# Mutating a nanobody against an IclR family regulator

The target is an IclR family transcriptional regulator from Actinomycetes.

Target sequence: MKDEARSEKGSNLIGVERTARILSAVADAENGNLTEIARRTSLNEATVLRYLNSLAALGYVERFNTAQYRLGWEIFRLGQRAFSGQVPADAVLPTMERLMLEFNETVNFAANKERSVVILEVVEGRRAVTKLSNVGQSDPWHASALGKALMATMPDSVWRDIVASSGLPELTPHTITTMKKMAAEITEVRQRGFAVDREEAAEELTCVAAAVPVTGGGPSRYALSISFLTHRLTPERLEHAGAQVIAGAAEIAKKLP

Starting nanobody, numbered sequentially along the chain: QVQLVETGGGLVQAGGSLRLSCAASGRSISDYIIAWFRQAPGTEREFVALIWRKGSTKYADSVKGRFVISRDNDKNMAYLQMNSLKSEDTAIYYCGAGTNRRHYSPNTADRYDYWGQGTQVTVSS

The two are predicted to dock like this:
Amino acid sequence: MKDEARSEKGSNLIGVERTARILSAVADAENGNLTEIARRTSLNEATVLRYLNSLAALGYVERFNTAQYRLGWEIFRLGQRAFSGQVPADAVLPTMERLMLEFNETVNFAANKERSVVILEVVEGRRAVTKLSNVGQSDPWHASALGKALMATMPDSVWRDIVASSGLPELTPHTITTMKKMAAEITEVRQRGFAVDREEAAEELTCVAAAVPVTGGGPSRYALSISFLTHRLTPERLEHAGAQVIAGAAEIAKKLP
Amino acid sequence: QVQLVETGGGLVQAGGSLRLSCAASGRSISDYIIAWFRQAPGTEREFVALIWRKGSTKYADSVKGRFVISRDNDKNMAYLQMNSLKSEDTAIYYCGAGTNRRHYSPNTADRYDYWGQGTQVTVSS
């Protein structure tokens, strides 16, 4: 009975926690380097190597060179099953492709999934420097256009609670880091009808986003964005992109069940 | 990908100065946020200073006013000028380079993808 009384957050098995951290580190480590994976997990290399060998045997990672690892096929298979039936691609991709062709920039479609902004679809621009989004990636609530667009559709108490939980970490010199400024930003998003991330999540990127309207006017589940390199964006192009992302979100709303 | 090499460490008396250099090769440093972290024995790497791609800087409270981070994109170099050194500054200093990772604060090591081997700084009293 003494081993049952752990708090819900602090009662996870250490082996499971380490496995999850190592898988994330493999996904994040440039070139799959063992030393970097160990650093990201704060575990020694011998421990990490034992986990990686077991994960490789199960297909969760793949060793492709001495001391270099990448995610394995089993991760892809599980991800496909986890993604199955979320949102029909034919409801969103035509609109996303139209926007990408018009602006030649990356278009993202995201959902509020369990208090995270999760990218569900990406249509990449054809410019090599702009590959910044992957399906399954989370965006910050306070610093991404997608997050701000979603929060603008919520009652104030709801988005304030989200920000209280997720925080306001300074990701760039332009990130909004106080609740007072965040409240002003949400008011502006509501008035404008679309959100703007002006280098707030990443330097040299400016994004616009609109929430997908809900019949009856409640908080949106989904949002649509276009991500620009800032130097390719004039004030006029920004306003046009805002109008187009609003229209695109409305198109998608008509196609969702 | 970029390779980073730190130089300029050594032994210095308390109150003295050192200048650390971070030489980059393979890619232009202009594409990266550059940071210095340090690690004393028995501790985790701790944030010291960073410089964003456009030149804005941020410092850990423990080094504000004493350390200056800079970059020279033409020479593919970054620097950490350390003044008024204290024994508490003794550590291995690492140069890190990171790109557009939207989920990690630049104050955390996870923001940075590439690291040098480190250079030892020892401050004697």
């Amino acid at each position: 009975m003494k081993d049952e009384a752990r708090s819900e957050k602090g009662s996870n098995l250490i082996g499971v926690e380490r496995t999850a951290r190592i898988l994330s580190a493999v996904a994040d480590a440039e070139n799959g380097n063992l030393t970097e994976i160990a650093r990201r997990t704060s575990l020694n290399e011998a421990t990490v190597l034992r986990y990686l060998n077991s994960l490789a045997a199960l297909g969760y990672v793949e060793r492709f060179n001495t001391a270099q690892y990448r995610l394995g096929w089993e991760i892809f298979r599980l991800g496909q099953r986890a993604f199955s039936g979320q949102v029909p691609a034919d409801a969103v991709l035509p609109t996303m492709e139209r926007l990408m062709l018009e602006f030649n920039e990356t278009v993202n479609f995201a959902a509020n999934k369990e208090r995270s902004v999760v990218i569900l679809e990406v249509v990449e621009g054809r410019r090599a420097v702009t590959k910044l989004s992957n399906v399954g990636q989370s965006d910050p609530w306070h610093a991404s256009a997608l997050g701000k667009a979603l929060m603008a559709t919520m009652p104030d108490s709801v988005w304030r609670d989200i920000v209280a939980s997720s925080g306001l970490p300074e990701l760039t010199p332009h990130t909004i880091t106080t609740m007072k400024k965040m409240a002003a930003e949400i008011t502006e998003v509501r008035q404008r009808g679309f959100a703007v991330d002006r280098e707030e999540a990443a330097e040299e990127l400016t994004c616009v986003a609109a929430a997908v309207p809900v019949t009856g006017g409640g908080p949106s589940r989904y949002a649509l964005s276009i991500s620009f390199l800032t130097h390719r964006l004039t004030p006029e192009r920004l306003e046009h992109a805002g109008a187009q992302v609003i229209a695109g979100a409305a198109e998608i709303a008509k196609k969702l069940p | 990908q970029v390779q980073l090499v730190e130089t300029g460490g050594g032994l210095v008396q308390a109150g003295g100065s050192l200048r650390l250099s971070c030489a980059a090769s393979g890619r232009s440093i202009s594409d990266y946020i550059i940071a210095w972290f340090r690690q004393a024995p028995g501790t985790e790497r701790e944030f010291v200073a960073l410089i964003w791609r456009k030149g804005s800087t941020k410092y850990a409270d423990s080094v504000k006013g004493r350390f200056v981070i800079s970059r020279d994109n033409d020479k593919n170099m970054a620097y950490l000028q350390m003044n008024s050194l204290k024994s508490e500054d003794t550590a291995i200093y690492y140069c890190g380079a990171g790109t557009n990772r939207r989920h990690y604060s630049p104050n955390t090591a996870d923001r940075y993808d590439y690291w040098g081997q480190g250079t030892q700084v020892t401050v004697s009293s």

Every structure and binding effect described here is a computational prediction, not a measurement.

## Trial 1

Phenylalanine in place of Pro106, in the nanobody's CDR3, yields a binder predicted to match the starting design. Proline rests against target Leu171, whereas phenylalanine lies against neighbouring Glu170 and forms a backbone-to-backbone hydrogen bond with it. Losses elsewhere, including the hydrogen bond from binder Tyr104 to target Asp28, may offset that gain. The starting design remains the incumbent.

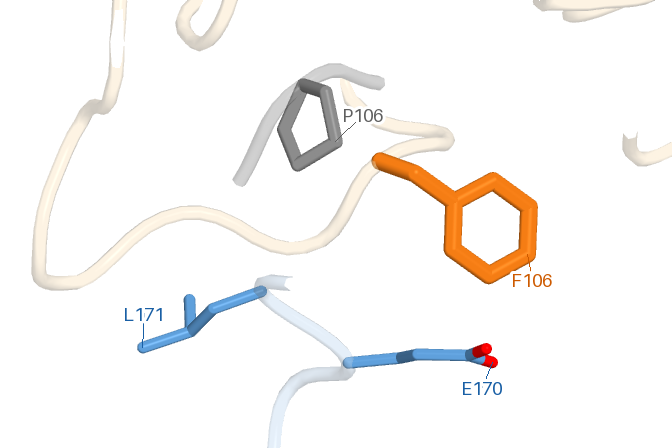
Phenylalanine (orange) in place of binder Pro106 (gray), with target Glu170 and Leu171 (blue). Throughout, dashed lines are the polar contacts of just the one model drawn; the text follows the consensus of the predictions, so the two can differ.

## Trial 2

Binding with histidine in place of Arg53 in CDR2 and arginine in place of Asn100 in CDR3 is predicted to be impaired. In the incumbent, Arg53 makes a backbone hydrogen bond to target Glu203 and a salt bridge to Glu204, while Asn100 touches target Ala202. The variant has no reliable docked position, so neither mutation can be singled out, and both are dropped.

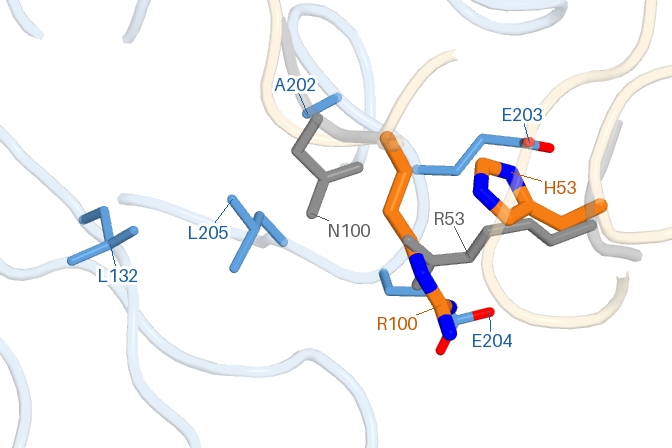
Histidine at binder position 53 and arginine at 100, near target Ala202, Glu203 and Glu204.

## Trial 3

With asparagine in place of Ile33 in CDR1, lysine in place of Arg53 and glutamate in place of Ala109 in CDR3, the target is expected to be bound worse than by the incumbent. Ile33 only grazes target Glu203, and Ala109 target Arg39, while lysine preserves the charge at 53. These modest changes do not explain why the complex becomes uncertain. The incumbent stands.

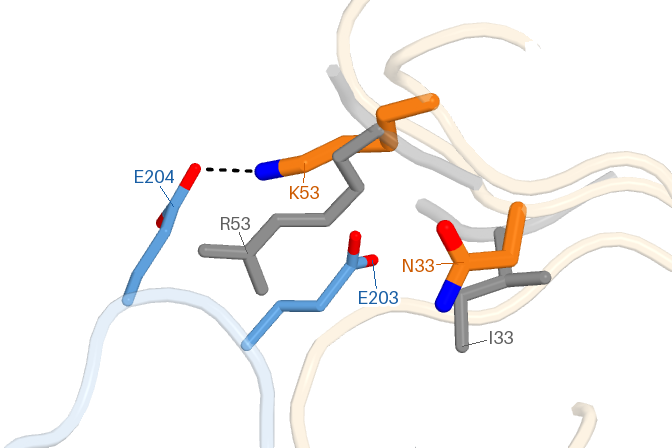
Lysine at binder position 53 and asparagine at 33, with target Glu203 and Glu204.

## Trial 4

Threonine in place of Ser105 and asparagine in place of Tyr112, both in CDR3, yield a looser predicted binder, with no dependable pose. Ser105 sits at the edge of target Glu170 and Leu171, and Tyr112 brushes the helical residues Glu36, Arg39 and Arg40. With so little direct contact at stake, a change in the shape of CDR3 is a possible cause. Neither mutation is kept.

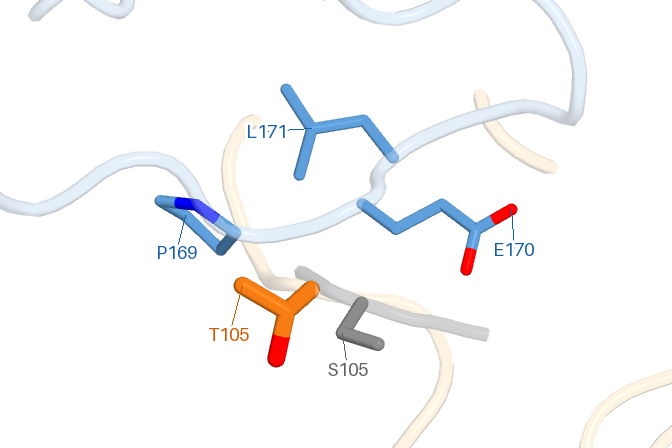
Threonine at binder position 105, beside target Pro169, Glu170 and Leu171.

## Trial 5

Binding with methionine in place of Arg101, aspartate in place of Pro106 and phenylalanine in place of Arg111, all in CDR3, is computed to be impaired. Arg101 pairs with target Asp28, and Arg111 hydrogen-bonds to the backbone of target Leu171, on which Pro106 rests. Losing two cations and adding an acid may suit this largely acidic surface poorly, but there is no trustworthy pose to check. The variant is set aside.

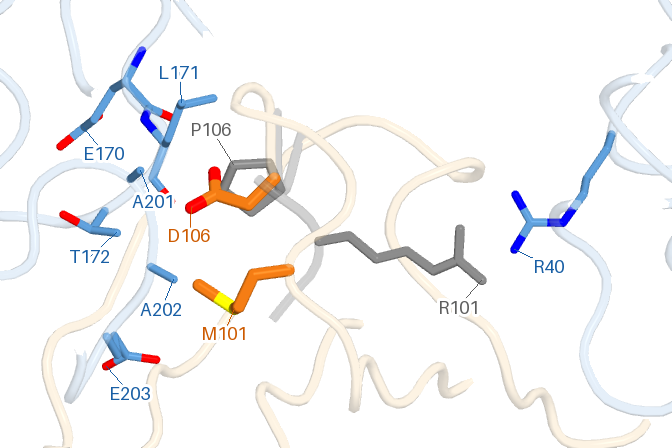
Methionine at binder position 101 and aspartate at 106, laid onto the earlier pose near target Arg40, Glu170 and Leu171.

## Trial 6

With lysine in place of Arg53 alone, the target is predicted to be bound far better than by the incumbent. Lysine keeps the backbone hydrogen bond to target Glu203 and gives up the Glu204 salt bridge to lie against Glu203 itself.

The change spreads. Binder Trp52 and Pro106 now press on target Glu170, and binder Arg102 leaves target Asp139 to take over the Asp28 salt bridge from Arg101, which is no longer close to the like charge of target Arg40. The slimmer cation may let the whole interface settle better. This becomes the incumbent, and it suggests that the trouble in trial 3 involved the accompanying mutations.

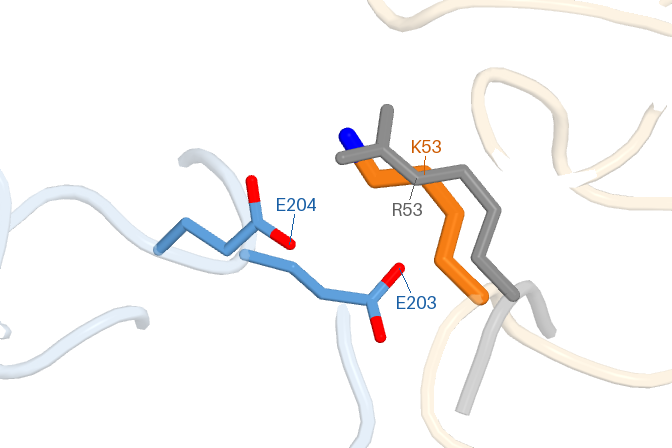
Lysine in place of binder Arg53, with target Glu203 and Glu204.

## Trial 7

Arginine in place of Ser105 yields a much looser predicted binder. Serine just reaches target Pro169, and arginine adds only a glancing contact with Leu171. Meanwhile the nanobody shifts: its Trp52 and Pro106 come off target Glu170, and its His103 off target Pro140. There seems to be too little room for a long side chain here, even a positive one near an acid. Serine stays.

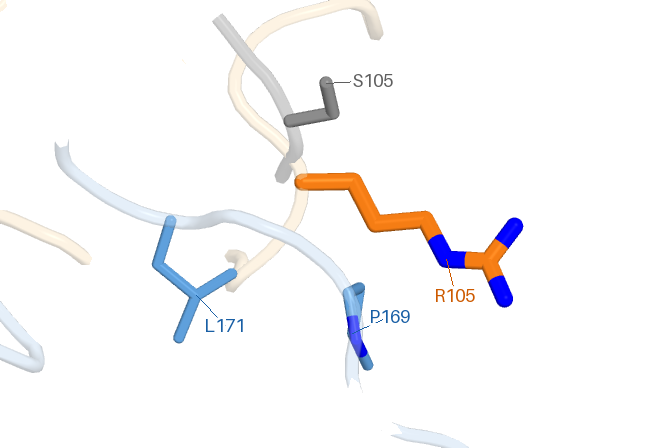
Arginine in place of binder Ser105, with target Pro169 and Leu171.

## Trial 8

Binding with lysine in place of His103, valine in place of Tyr104 and histidine in place of Asp113, all in CDR3, is predicted to be impaired. His103 hydrogen-bonds to the backbone of target Ser138 and lies along the loop through Pro140, while lysine trades all this for contact with Leu171. Position 104 stays marginal, and 113 loses its faint contacts. Leaving that loop is a plausible cost, though not an isolated one. The incumbent is unchanged.

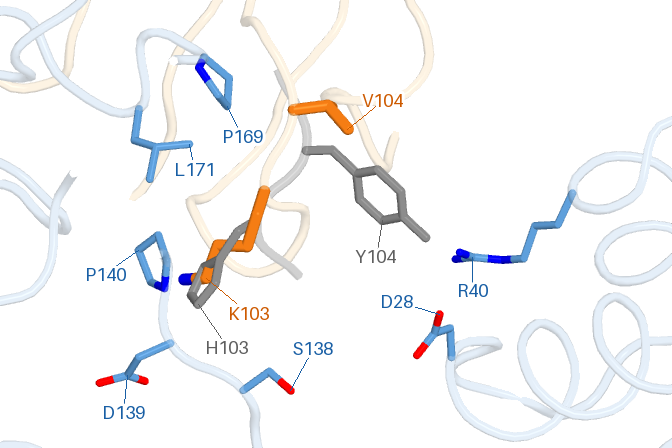
Lysine at binder position 103 and valine at 104, with target residues including Ser138, Asp139, Pro140 and Leu171.

## Trial 9

With tyrosine in place of both Lys53 and CDR3's Asp110, the target is expected to be bound far worse than by the incumbent. The mutations remove the cation beside target Glu203 and the acid now paired with target Arg39. Either bulky ring could be at fault, as no convincing complex emerges. Both are discarded.

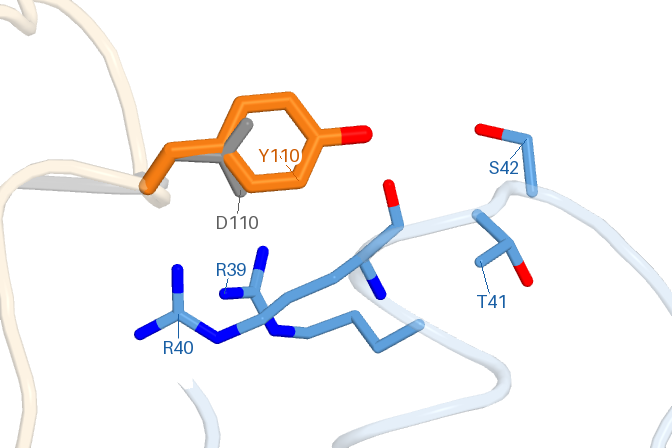
Tyrosine at binder position 110, laid onto the earlier pose beside target Arg39 and Arg40.

## Trial 10

Leucine in place of Ala109, glutamate in place of Asp110 and serine in place of Tyr112 yield a far looser predicted binder that cannot be placed reliably. Glutamate retains the charge Asp110 offers target Arg39, and the other two positions hardly reach Arg39 or Arg40, so the contacts give no clear explanation. None is carried forward.

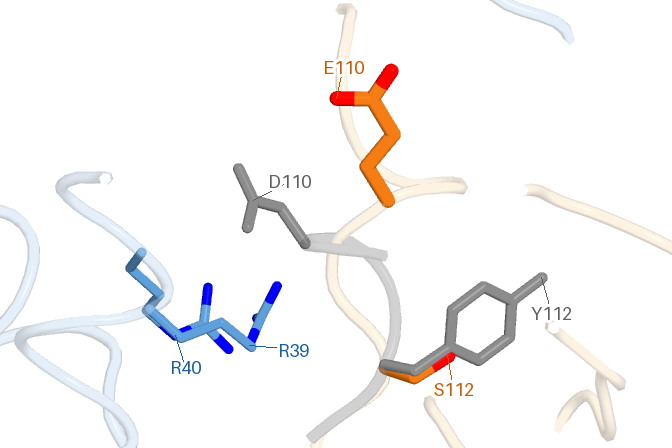
Glutamate at binder position 110 and serine at 112, laid onto the earlier pose near target Arg39 and Arg40.

## Trial 11

Binding with tyrosine in place of His103, tyrosine in place of Pro106 and asparagine in place of Asp110 is predicted to be improved. Tyr103 loses the hydrogen bond to target Ser138 but spans Asp139, Pro140 and Leu171, linking two target loops. Tyr106 stays against target Glu170 and adds a backbone hydrogen bond, which proline, lacking an amide hydrogen, cannot donate.

Against this, Asn110 surrenders the salt bridge to target Arg39, and binder Trp52 slips off Glu170. The broader aromatic packing may outweigh these losses, but the credit cannot be divided, and Phe106 made similar contacts in trial 1 without benefit. All three mutations enter the incumbent.

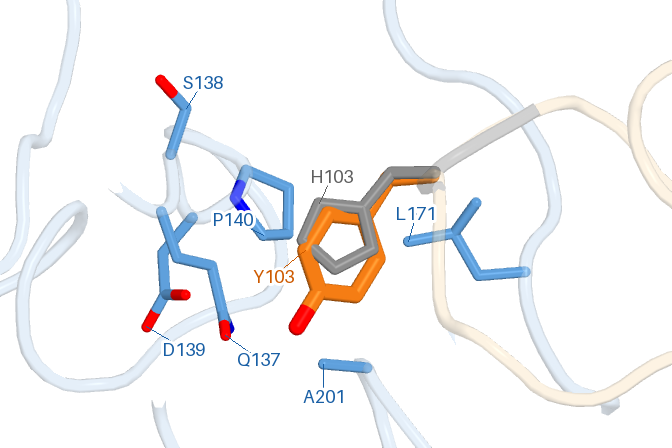
Tyrosine in place of binder His103, with target residues including Asp139, Pro140, Leu171 and Ala201.

## Trial 12

With phenylalanine in place of both Tyr104 and Tyr106, and glutamate in place of Tyr112, the target is predicted to be bound far worse, with no settled pose. Tyr104 only skims target Glu170 and Leu171, and phenylalanine has already shown it can make the contacts of Tyr106. Suspicion therefore falls on position 112, despite its slight contact with target Arg39 and Arg40, though it is never mutated alone. The incumbent holds.

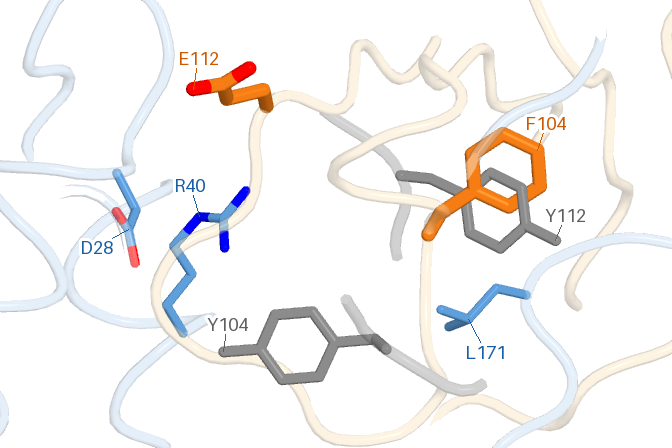
Glutamate at binder position 112 and phenylalanine at 104, laid onto the earlier pose with target Asp28, Arg40 and Leu171.

## Trial 13

Methionine in place of Trp52, in CDR2, yields a much looser predicted binder, with no credible docking. The indole covers target Leu171, Thr172 and Pro173 and reaches Glu203. A narrow, flexible side chain presumably cannot replace that broad, rigid surface. Tryptophan stays.

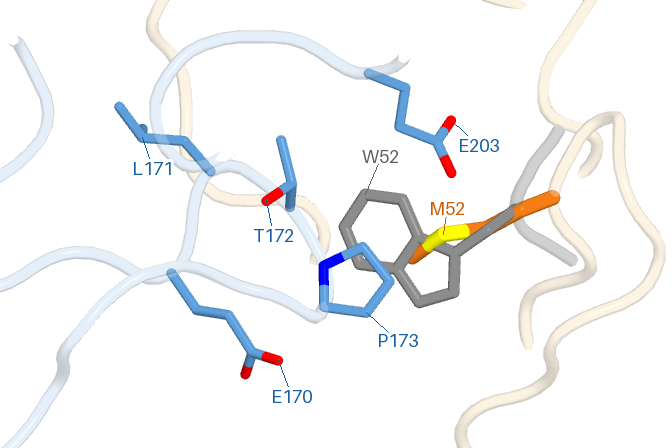
Methionine in place of binder Trp52, with target Glu170 through Pro173 and Glu203.

## Trial 14

Binding with glycine in place of Ser105 and alanine in place of Arg111 is computed to be improved. Gly105 grazes target Pro169 and Glu170 just as serine does, and Ala111 loses arginine's by now faint contact with Leu171. The gains appear in CDR2: Trp52 returns to target Glu170 and hydrogen-bonds to the Leu171 backbone, while Ser56 meets target Pro173. Trimming the two side chains may let this target loop sit closer. Both mutations are kept.

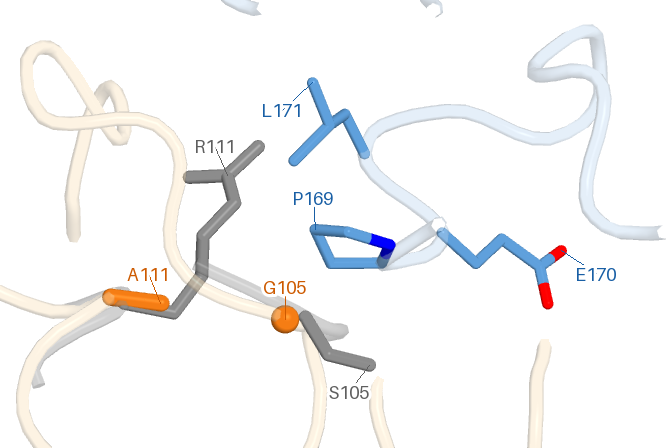
Glycine at binder position 105 and alanine at 111, with target Pro169, Glu170 and Leu171.

## The final design

The trial 14 variant is the best overall, predicted to bind far better than the starting nanobody through a confidently modelled interface. It carries Lys53, Tyr103, Gly105, Tyr106, Asn110 and Ala111.

Final sequence: QVQLVETGGGLVQAGGSLRLSCAASGRSISDYIIAWFRQAPGTEREFVALIWKKGSTKYADSVKGRFVISRDNDKNMAYLQMNSLKSEDTAIYYCGAGTNRRYYGYNTANAYDYWGQGTQVTVSS

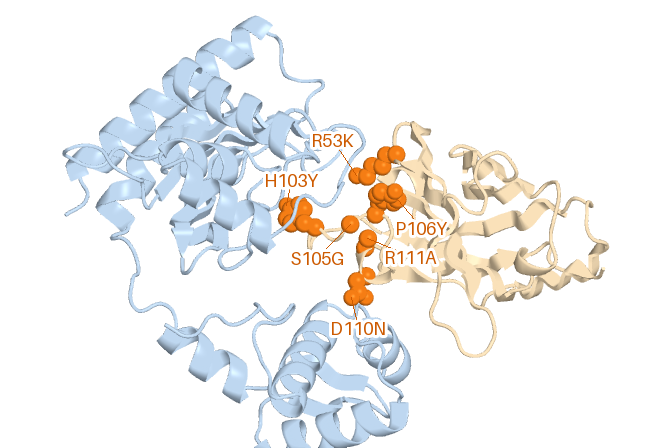
The final complex, with the target pale blue, the nanobody pale orange and the mutated side chains as orange spheres.

## What the target wants

The predictions favor aromatic packing around the target's Pro169 to Pro173 loop. Binder Trp52 is the clearest requirement, joined by Tyr106 against Glu170 and Tyr103 bridging Leu171 to Pro140.

Around this core they favor cations facing the target's acids: binder Lys53 at Glu203, Lys54 at Glu199, Lys58 at Glu170 and Arg102 at Asp28. At 53, lysine does much better than arginine despite giving up a salt bridge. The target's basic helical patch takes binder Asn110 and Asp113 at Arg40, and framework Trp115 against Arg39.

Small residues are favored at binder positions 105 and 111, although that gain is seen only with both changed together. The models argue against bulk at 105 and against losing the indole at 52. More tentatively, they favor leaving Ala109 and Tyr112 alone, since every combination that alters either is predicted to bind worse.